The starting design is a 126-residue nanobody that sits against a mostly helical surface of a Sel1 repeat protein from Acinetobacter. All structures here are models, and every statement about binding is a prediction drawn from them, with nothing measured.

Target: MEIATKCAYEAEEYASEWGYIAQYDLAMTFRNLDIHHRAIYWLIIAARNGDPDAAKDINNLYGIDLKIQ

Starting nanobody: QVQLQESGGGLVQAGGSLRLSCAASERTLSTYLVGWFRQGPGKEREFAAAIYFPKGSTYYADSVKGRFTISRDNDKNTVYLQMNSLKPDDTAVYYCAASRVVLPPLGPRPELYDYWGQGTQVTVSS

Predicted complex (target, then binder):
């Protein structure tokens, strides 16, 4: 448990420079760890960067309706 | 908790094929990294293949690349390892494992896998 959490937080220090597929994967890592505020953060970033799965999943997993025009 | 059950092992002649299955229960694998590891007689456990369930990317150890194919069936919550062109060196207990850490560089690292099956024996005769 501790090592997985450390890996997730270490990865997120560089994740803003990643493509949206890797950002989505980081979001799922945080979700699997039950660190939901970080999962939501990275789902939003991935969705804003064009990941259609992230846009769907933020509503499907967390009930958030992300409407960006 | 994820519970994993491997099946499909057995005895096969060199050059033959086997398909291993890893069925999960209690939780879906839809957001997990799923890997296959193997441990041959007198050897350390080694990585064979992994699939990243969220996006479906696959990764293989060099020793099995081109011969093994990992795949998934989300409806059956099952991961498969198709093993072709089997060699005696492929003889091992094969373990299915799942990790909450879904990051590509970490797929070969067994210490990051939280859930493990009991293993299935594959024996390749010469």
């Amino acid at each position: 448990m501790e090592i997985a959490t450390k890996c997730a937080y270490e990865a997120e220090e560089y994740a803003s420079e990643w493509g949206y597929i890797a950002q989505y994967d980081l979001a799922m890592t945080f979700r699997n760890l039950d660190i939901h505020h970080r999962a939501i953060y990275w789902l939003i970033i991935a969705a804003r960067n064009g990941d259609p799965d992230a846009a769907k999943d933020i509503n499907n997993l967390y009930g958030i309706d992300l409407k960006i025009q | 908790q994820v519970q994993l059950q491997e099946s499909g092992g057995g005895l096969v002649q060199a050059g033959g094929s086997l398909r291993l299955s890893c069925a999960a229960s209690e939780r879906t694998l839809s957001t997990y990294l799923v890997g296959w590891f193997r441990q041959g007689p007198g050897k350390e456990r080694e990585f064979a293949a992994a699939i990243y369930f969220p996006k479906g990317s696959t990764y293989y150890a060099d020793s099995v690349k081109g011969r093994f194919t990992i795949s998934r069936d989300n409806d059956k919550n099952t991961v498969y390892l198709q093993m072709n062109s089997l060699k005696p060196d492929d003889t091992a207990v094969y373990y299915c494992a799942a990790s909450r850490v879904v990051l590509p560089p970490l797929g070969p690292r067994p210490e990051l896998y939280d859930y493990w099956g009991q293993g299935t024996q594959v024996t390749v005769s010469s």

Numbering runs sequentially along each chain and follows no antibody scheme. In CDR1, T31 lies against target M28 and hydrogen-bonds to R31 and N32, while Y32 rests on N32. In CDR2, K55 lies along target I21 and Y24 and forms salt bridges with D51 and D53. In CDR3, R100 and V102 make backbone hydrogen bonds to target N32 and T29, respectively, and V101, L103, L106 and L112 cover a largely nonpolar patch that includes target I3, A4, C7 and L26.

Each mutant is compared with the parent, meaning the best design so far.

## Mutant 1

Is Y52I tolerated without loss of predicted affinity?

Result: Yes, and predicted affinity even improves. This CDR2 position only grazes target D25, as either tyrosine or isoleucine, so the contacts do not explain the gain. The mutant becomes the parent.

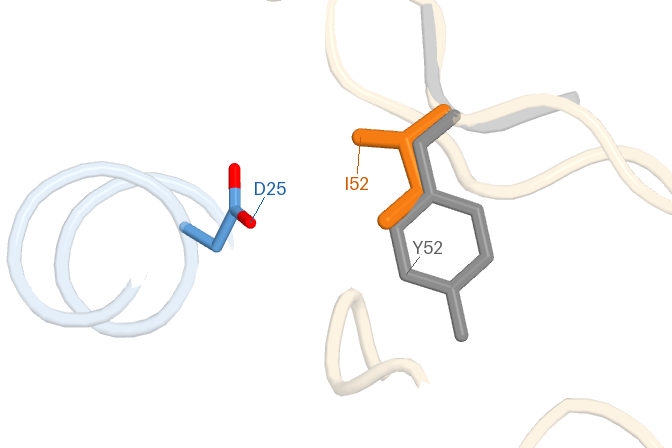
Y52I beside target D25, with the old side chain gray, the new one orange and target residues blue. These views use one predicted model apiece and draw its polar contacts as dashes; a bond that most other predictions lack is treated as absent in the text.

## Mutant 2

What would you expect Y32F/R100L/V102A to do to binding strength, if anything?

Result: Probably weaken it greatly. F32 slips off target N32, L100 keeps N32 but loses L33, and A102 no longer reaches D25. The backbone hydrogen bonds from both CDR3 positions survive, suggesting that they are insufficient without the surrounding side-chain packing. The parent stays.

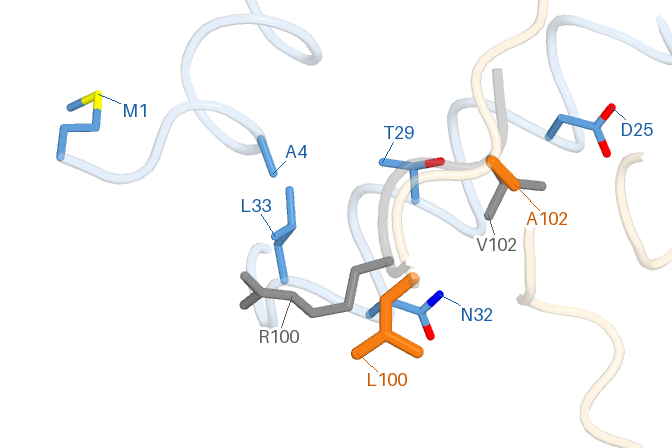
R100L and V102A near target D25, T29, N32 and L33.

## Mutant 3

If R100Y were made, would predicted binding suffer?

Result: Yes, severely, and the mutant cannot be placed reliably on the target. The parent's arginine lies against target N32 and L33. A rigid aromatic ring may fit there less well than an aliphatic chain.

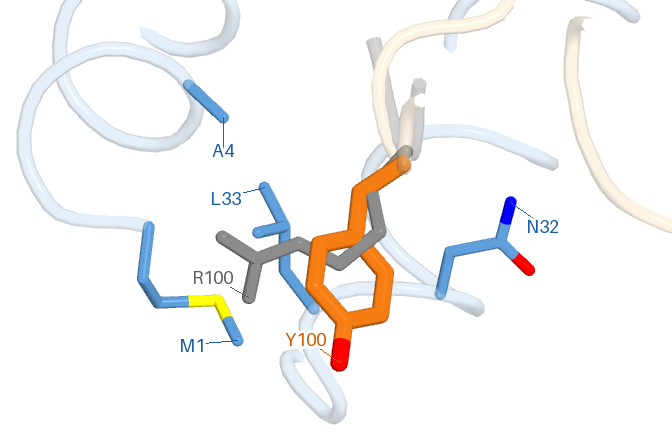
R100Y near target N32 and L33.

## Mutant 4

Can the parent take V34I/R100L/V102A without losing predicted affinity?

Result: No, the predicted loss is large, and no dependable binding mode emerges. V34 in CDR1 has no lasting target contact to lose. The two CDR3 edits also appear in mutant 2, which casts suspicion on that pair without separating their effects.

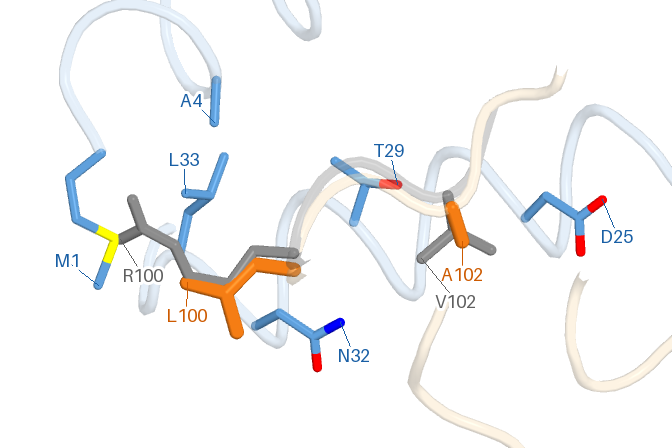
R100L and V102A with target D25, T29, N32 and L33.

## Mutant 5

How would you expect R100H/L103I/P104E to affect binding?

Result: It probably weakens binding sharply, and the docking becomes uncertain. In the parent, R100 meets target N32 and L33, L103 meets L26, and P104 skims D25. A glutamate there could repel D25 and loosen CDR3, though any of the edits could be responsible.

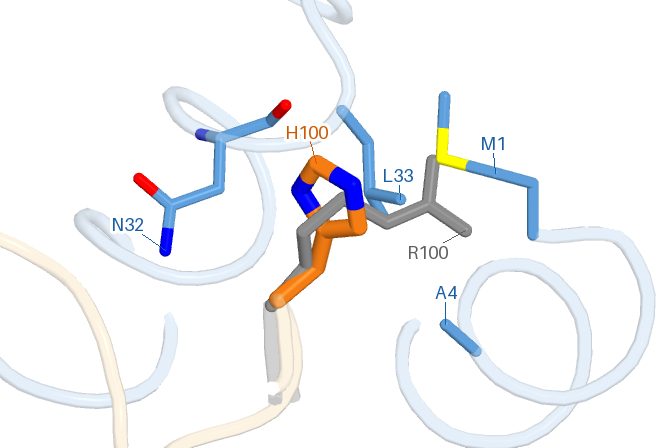
R100H near target N32 and L33.

## Mutant 6

Would R100Q/V102G/L103Y hurt predicted binding?

Result: Yes, badly, leaving no trustworthy model of the complex. Glycine removes the side chain that rests on target D25 and adds flexibility, tyrosine brings a bulky ring toward L26, and glutamine shortens the chain beside L33. Their separate costs are unknown.

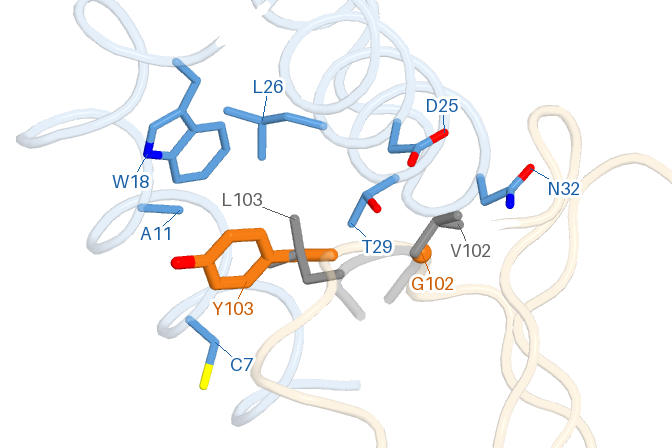
L103Y and V102G near target D25, L26 and T29.

## Mutant 7

Does predicted affinity survive T31V/V102I/L103I?

Result: No, it falls. The isoleucines add contacts, I102 with target M28 and I103 with T29. However, valine lacks threonine's hydroxyl, and position 31 loses both its side-chain hydrogen bond to target N32 and its packing on M28. Binder Y32 also leaves N32, and R100 leaves L33. These losses seem to outweigh the gains.

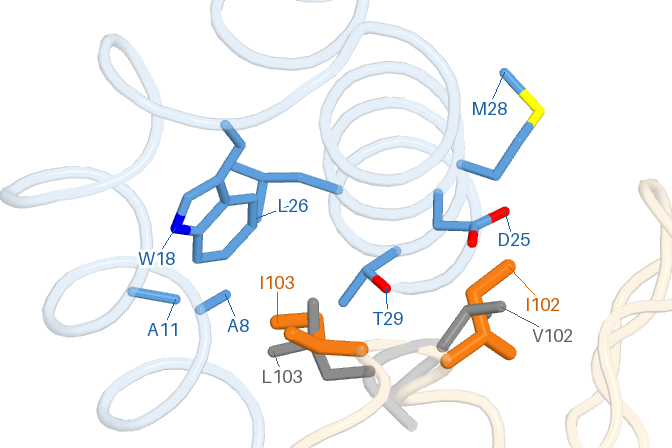
L103I and V102I near target D25, L26, M28 and T29.

## Mutant 8

What effect on binding would you expect from T31L?

Result: Probably a large weakening, with no clear placement on the target. Threonine both nestles against target M28 and hydrogen-bonds to N32. Leucine is larger and has no polar side-chain group, so this CDR1 site appears to need more than hydrophobic bulk.

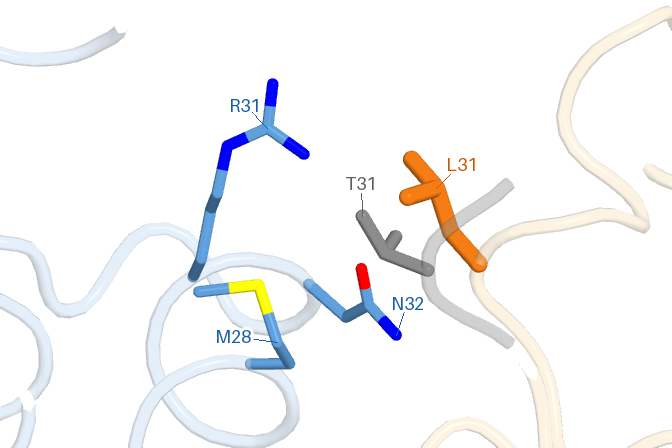
T31L near target M28, R31 and N32.

## Mutant 9

If V102H were made, would modeled binding suffer?

Result: Yes, heavily, and the model finds no convincing fit. Valine rests on target D25 while its backbone bonds to T29. A compact, branched side chain may support this arrangement better than a polar ring.

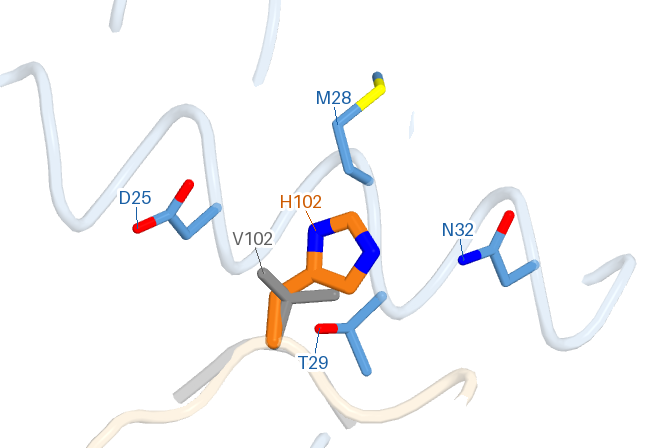
V102H near target D25, M28 and T29.

## Mutant 10

Is I52R tolerated without loss of predicted affinity?

Result: Yes, with predicted affinity about unchanged. Arginine packs against target D25 and forms a salt bridge with it, while binder V102 gains contact with M28 and L103 with D25. The cost of ordering and desolvating the long, charged side chain may cancel these gains. The parent keeps I52.

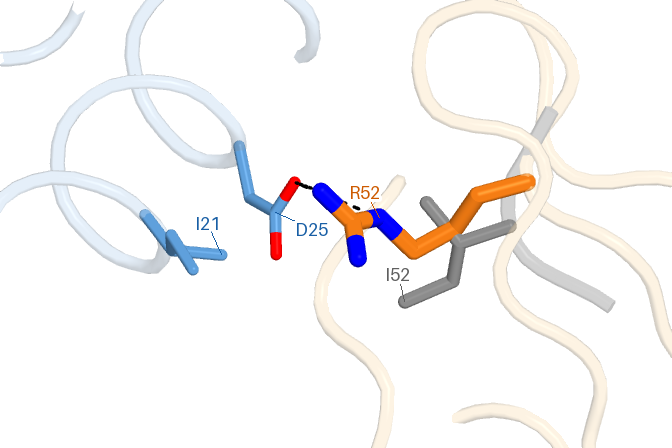
I52R near target I21 and D25.

## Mutant 11

What would you expect L103R to do to binding strength?

Result: Probably reduce it greatly, and the mutant's position on the target is unresolved. Leucine makes a nonpolar contact with target L26, a setting likely to suit a long, charged side chain poorly.

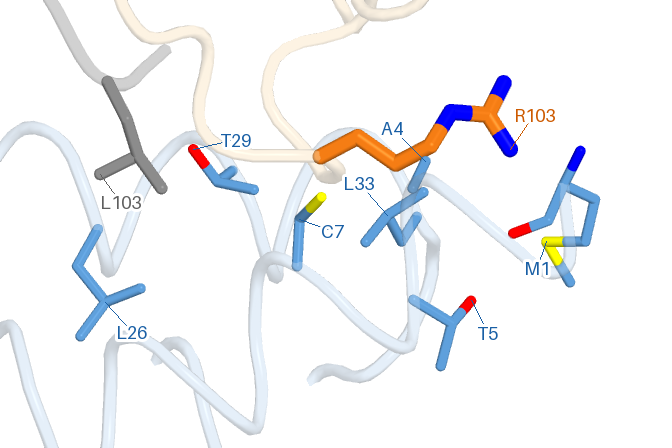
L103R laid onto the earlier design's pose, near target C7, L26 and T29.

## Mutant 12

Would predicted binding suffer with L103V?

Result: Yes, by a wide margin, again without a reliable complex. Valine is nonpolar but one carbon shorter, and it branches closer to the backbone. The contact with target L26 seems to depend on reach and shape as well as hydrophobicity.

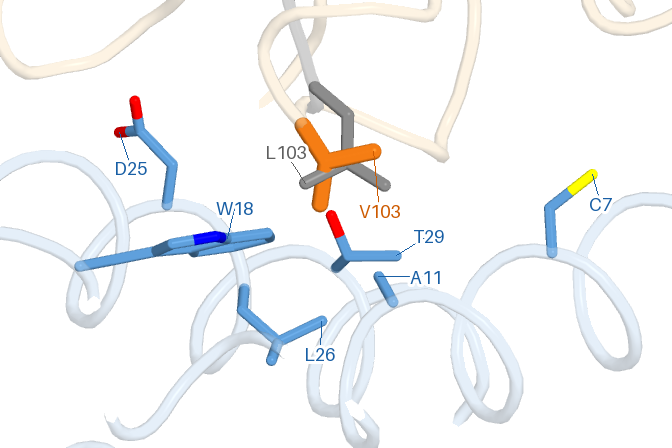
L103V near target W18, D25 and L26.

## Mutant 13

Is predicted affinity preserved with T31Y/R100Y/L106E?

Result: No, it drops steeply, and no credible arrangement is found. Rings replace two residues that contact target N32, and a charge replaces the leucine on target C7. R100Y is costly alone, so this mutant says little about the other edits.

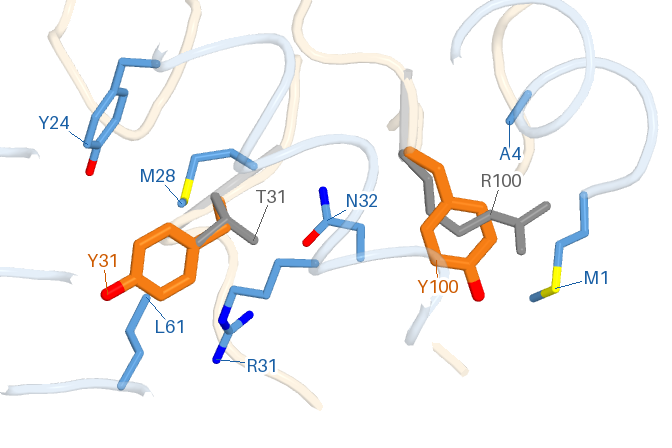
R100Y and T31Y near target M28, R31 and N32.

## Mutant 14

What change in binding would you expect from T31S/K55G/V102I?

Result: Probably a major loss, with the docking left in doubt. Serine keeps a hydroxyl but lacks threonine's methyl, and isoleucine enlarges the side chain on target D25. Glycine removes the lysine that packs against target Y24 and pairs with D51 and D53, making K55G a plausible but unproven cause.

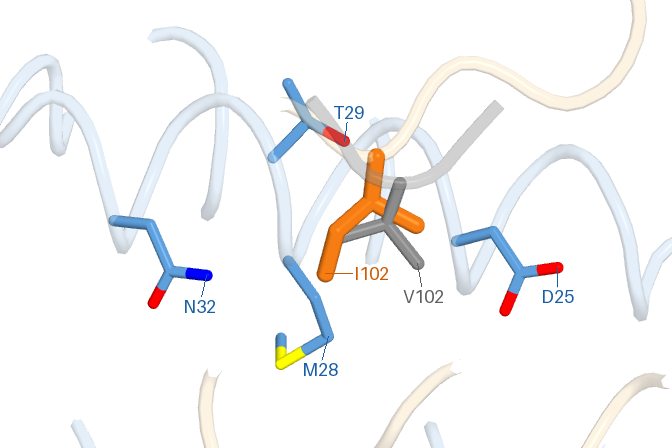
V102I near target D25, M28 and T29.

## Mutant 15

If T31N were made, would predicted binding suffer?

Result: Yes, it would. Asparagine keeps the backbone bond to target N32 and adds a hydrogen bond to R31, but loses the side-chain bond to N32 and the packing on M28. Binder Y32 also leaves N32. Extra contacts from V102 and L103 do not compensate, suggesting that threonine's particular shape matters.

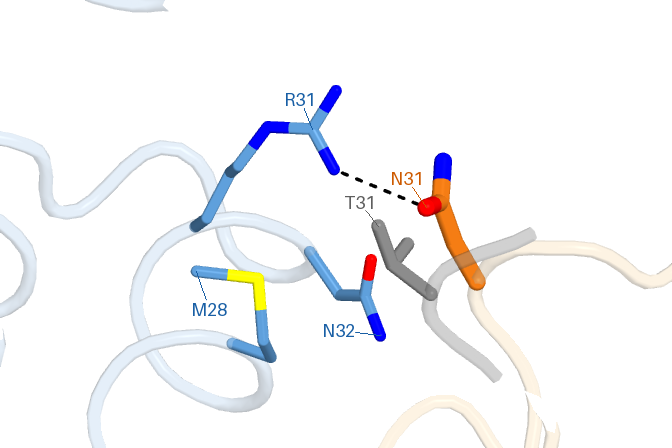
T31N near target M28, R31 and N32.

## Mutant 16

Is I52S/P54R/R100L tolerated without loss of predicted affinity?

Result: Yes, and predicted affinity improves greatly. In CDR2, S52 hydrogen-bonds to target D25. Where P54 rested on target Y24 and M28, R54 packs against Y24 and D53, hydrogen-bonds to Y24, and forms salt bridges with D53 and D57. L100 preserves the arginine's contacts with target N32 and L33.

Binder K55 and L103 also gain contact with D25, and V102 with M28, while Y32 leaves N32 and L106 leaves C7. Better pairing with the target's aspartates is a likely explanation, although no edit is isolated. This mutant becomes the parent.

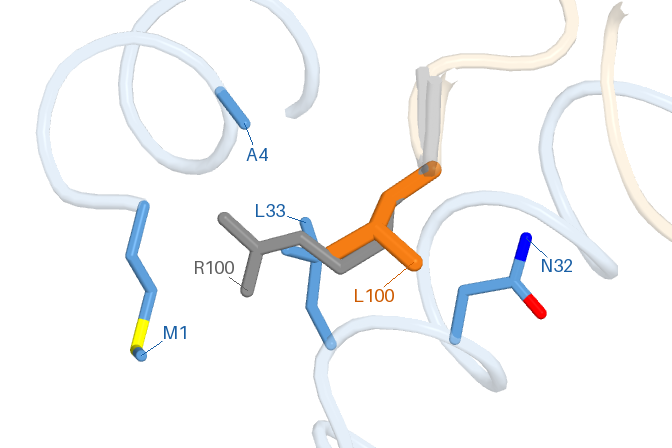
R100L near target N32 and L33.

## Mutant 17

What would you expect P105F to do to binding, if anything?

Result: Probably little or nothing. Proline at this CDR3 position makes no persistent target contact, whereas phenylalanine reaches W18 in a target loop. The new aromatic contact may merely offset the loss of proline's rigidity. The parent keeps P105.

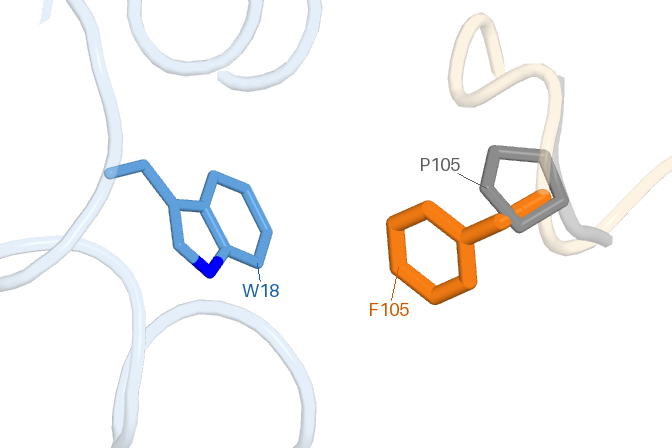
P105F beside target W18.

## Mutant 18

Would S52R/K55D/V102Y harm predicted binding?

Result: Yes, greatly. R52 forms a salt bridge with target D25, and Y102 retains valine's contacts. However, D55 loses all of lysine's contacts, including the salt bridges to target D51 and D53, and binder R54 loses its bonds to Y24 and D57.

New contacts from binder R27, T31 and Y32 to target D34, R31 and N32, respectively, do not make up the difference. Charge reversal beside the target's aspartates is the likeliest cause, though it is not tested alone.

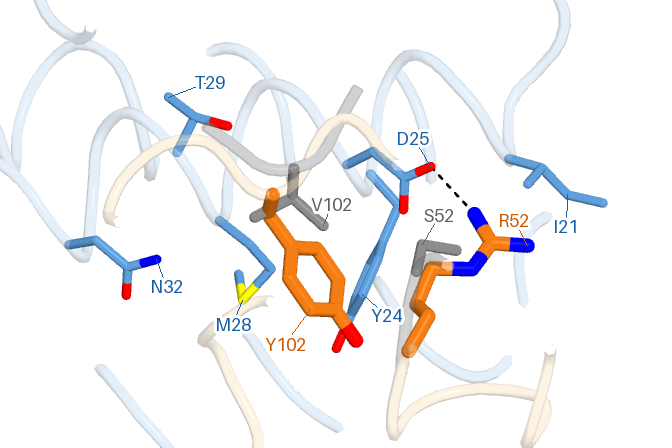
V102Y and S52R near target D25, M28 and T29.

## What this target asks of a binder

The best design is mutant 16, which carries Y52S/P54R/R100L relative to the start. It has a confidently modeled interface and is predicted to bind far better.

Final nanobody: QVQLQESGGGLVQAGGSLRLSCAASERTLSTYLVGWFRQGPGKEREFAAAISFRKGSTYYADSVKGRFTISRDNDKNTVYLQMNSLKPDDTAVYYCAASLVVLPPLGPRPELYDYWGQGTQVTVSS

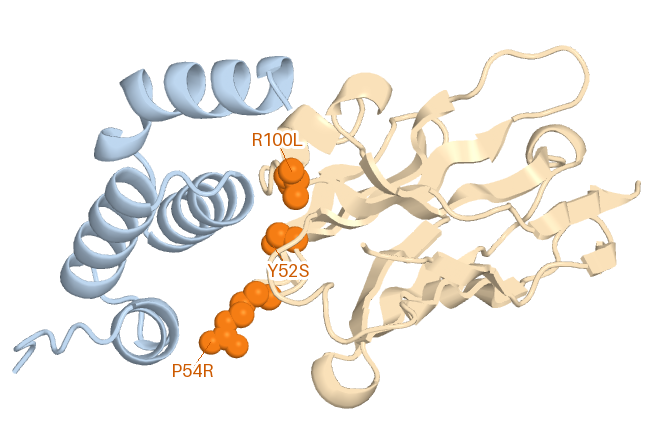
The final complex, with the target pale blue, the binder pale orange and side chains that differ from the start as orange spheres.

The predictions favor positive charge in CDR2, where R54 and K55 lie along target Y24 and between them pair with D51, D53 and D57. The best design also has a small hydrogen-bonding serine at 52, facing target D25. In CDR1, they favor threonine at 31, which combines packing on target M28 with hydrogen bonding to N32.

In CDR3, the favored side chains are aliphatic: L100 on target N32 and L33, V101 on A4 and T29, V102 on D25 and M28, L103 on W18, D25 and L26, and L112 on I3 and C7. The backbone at 100 and 102 anchors this loop to target N32 and T29.

The predictions argue against leucine or asparagine at 31, tyrosine at 100, histidine at 102, and valine or arginine at 103. Removing or reversing the charge at 55 also looks costly, though that evidence comes from combined edits. Added contacts alone, as with I52R or P105F, need not improve predicted binding.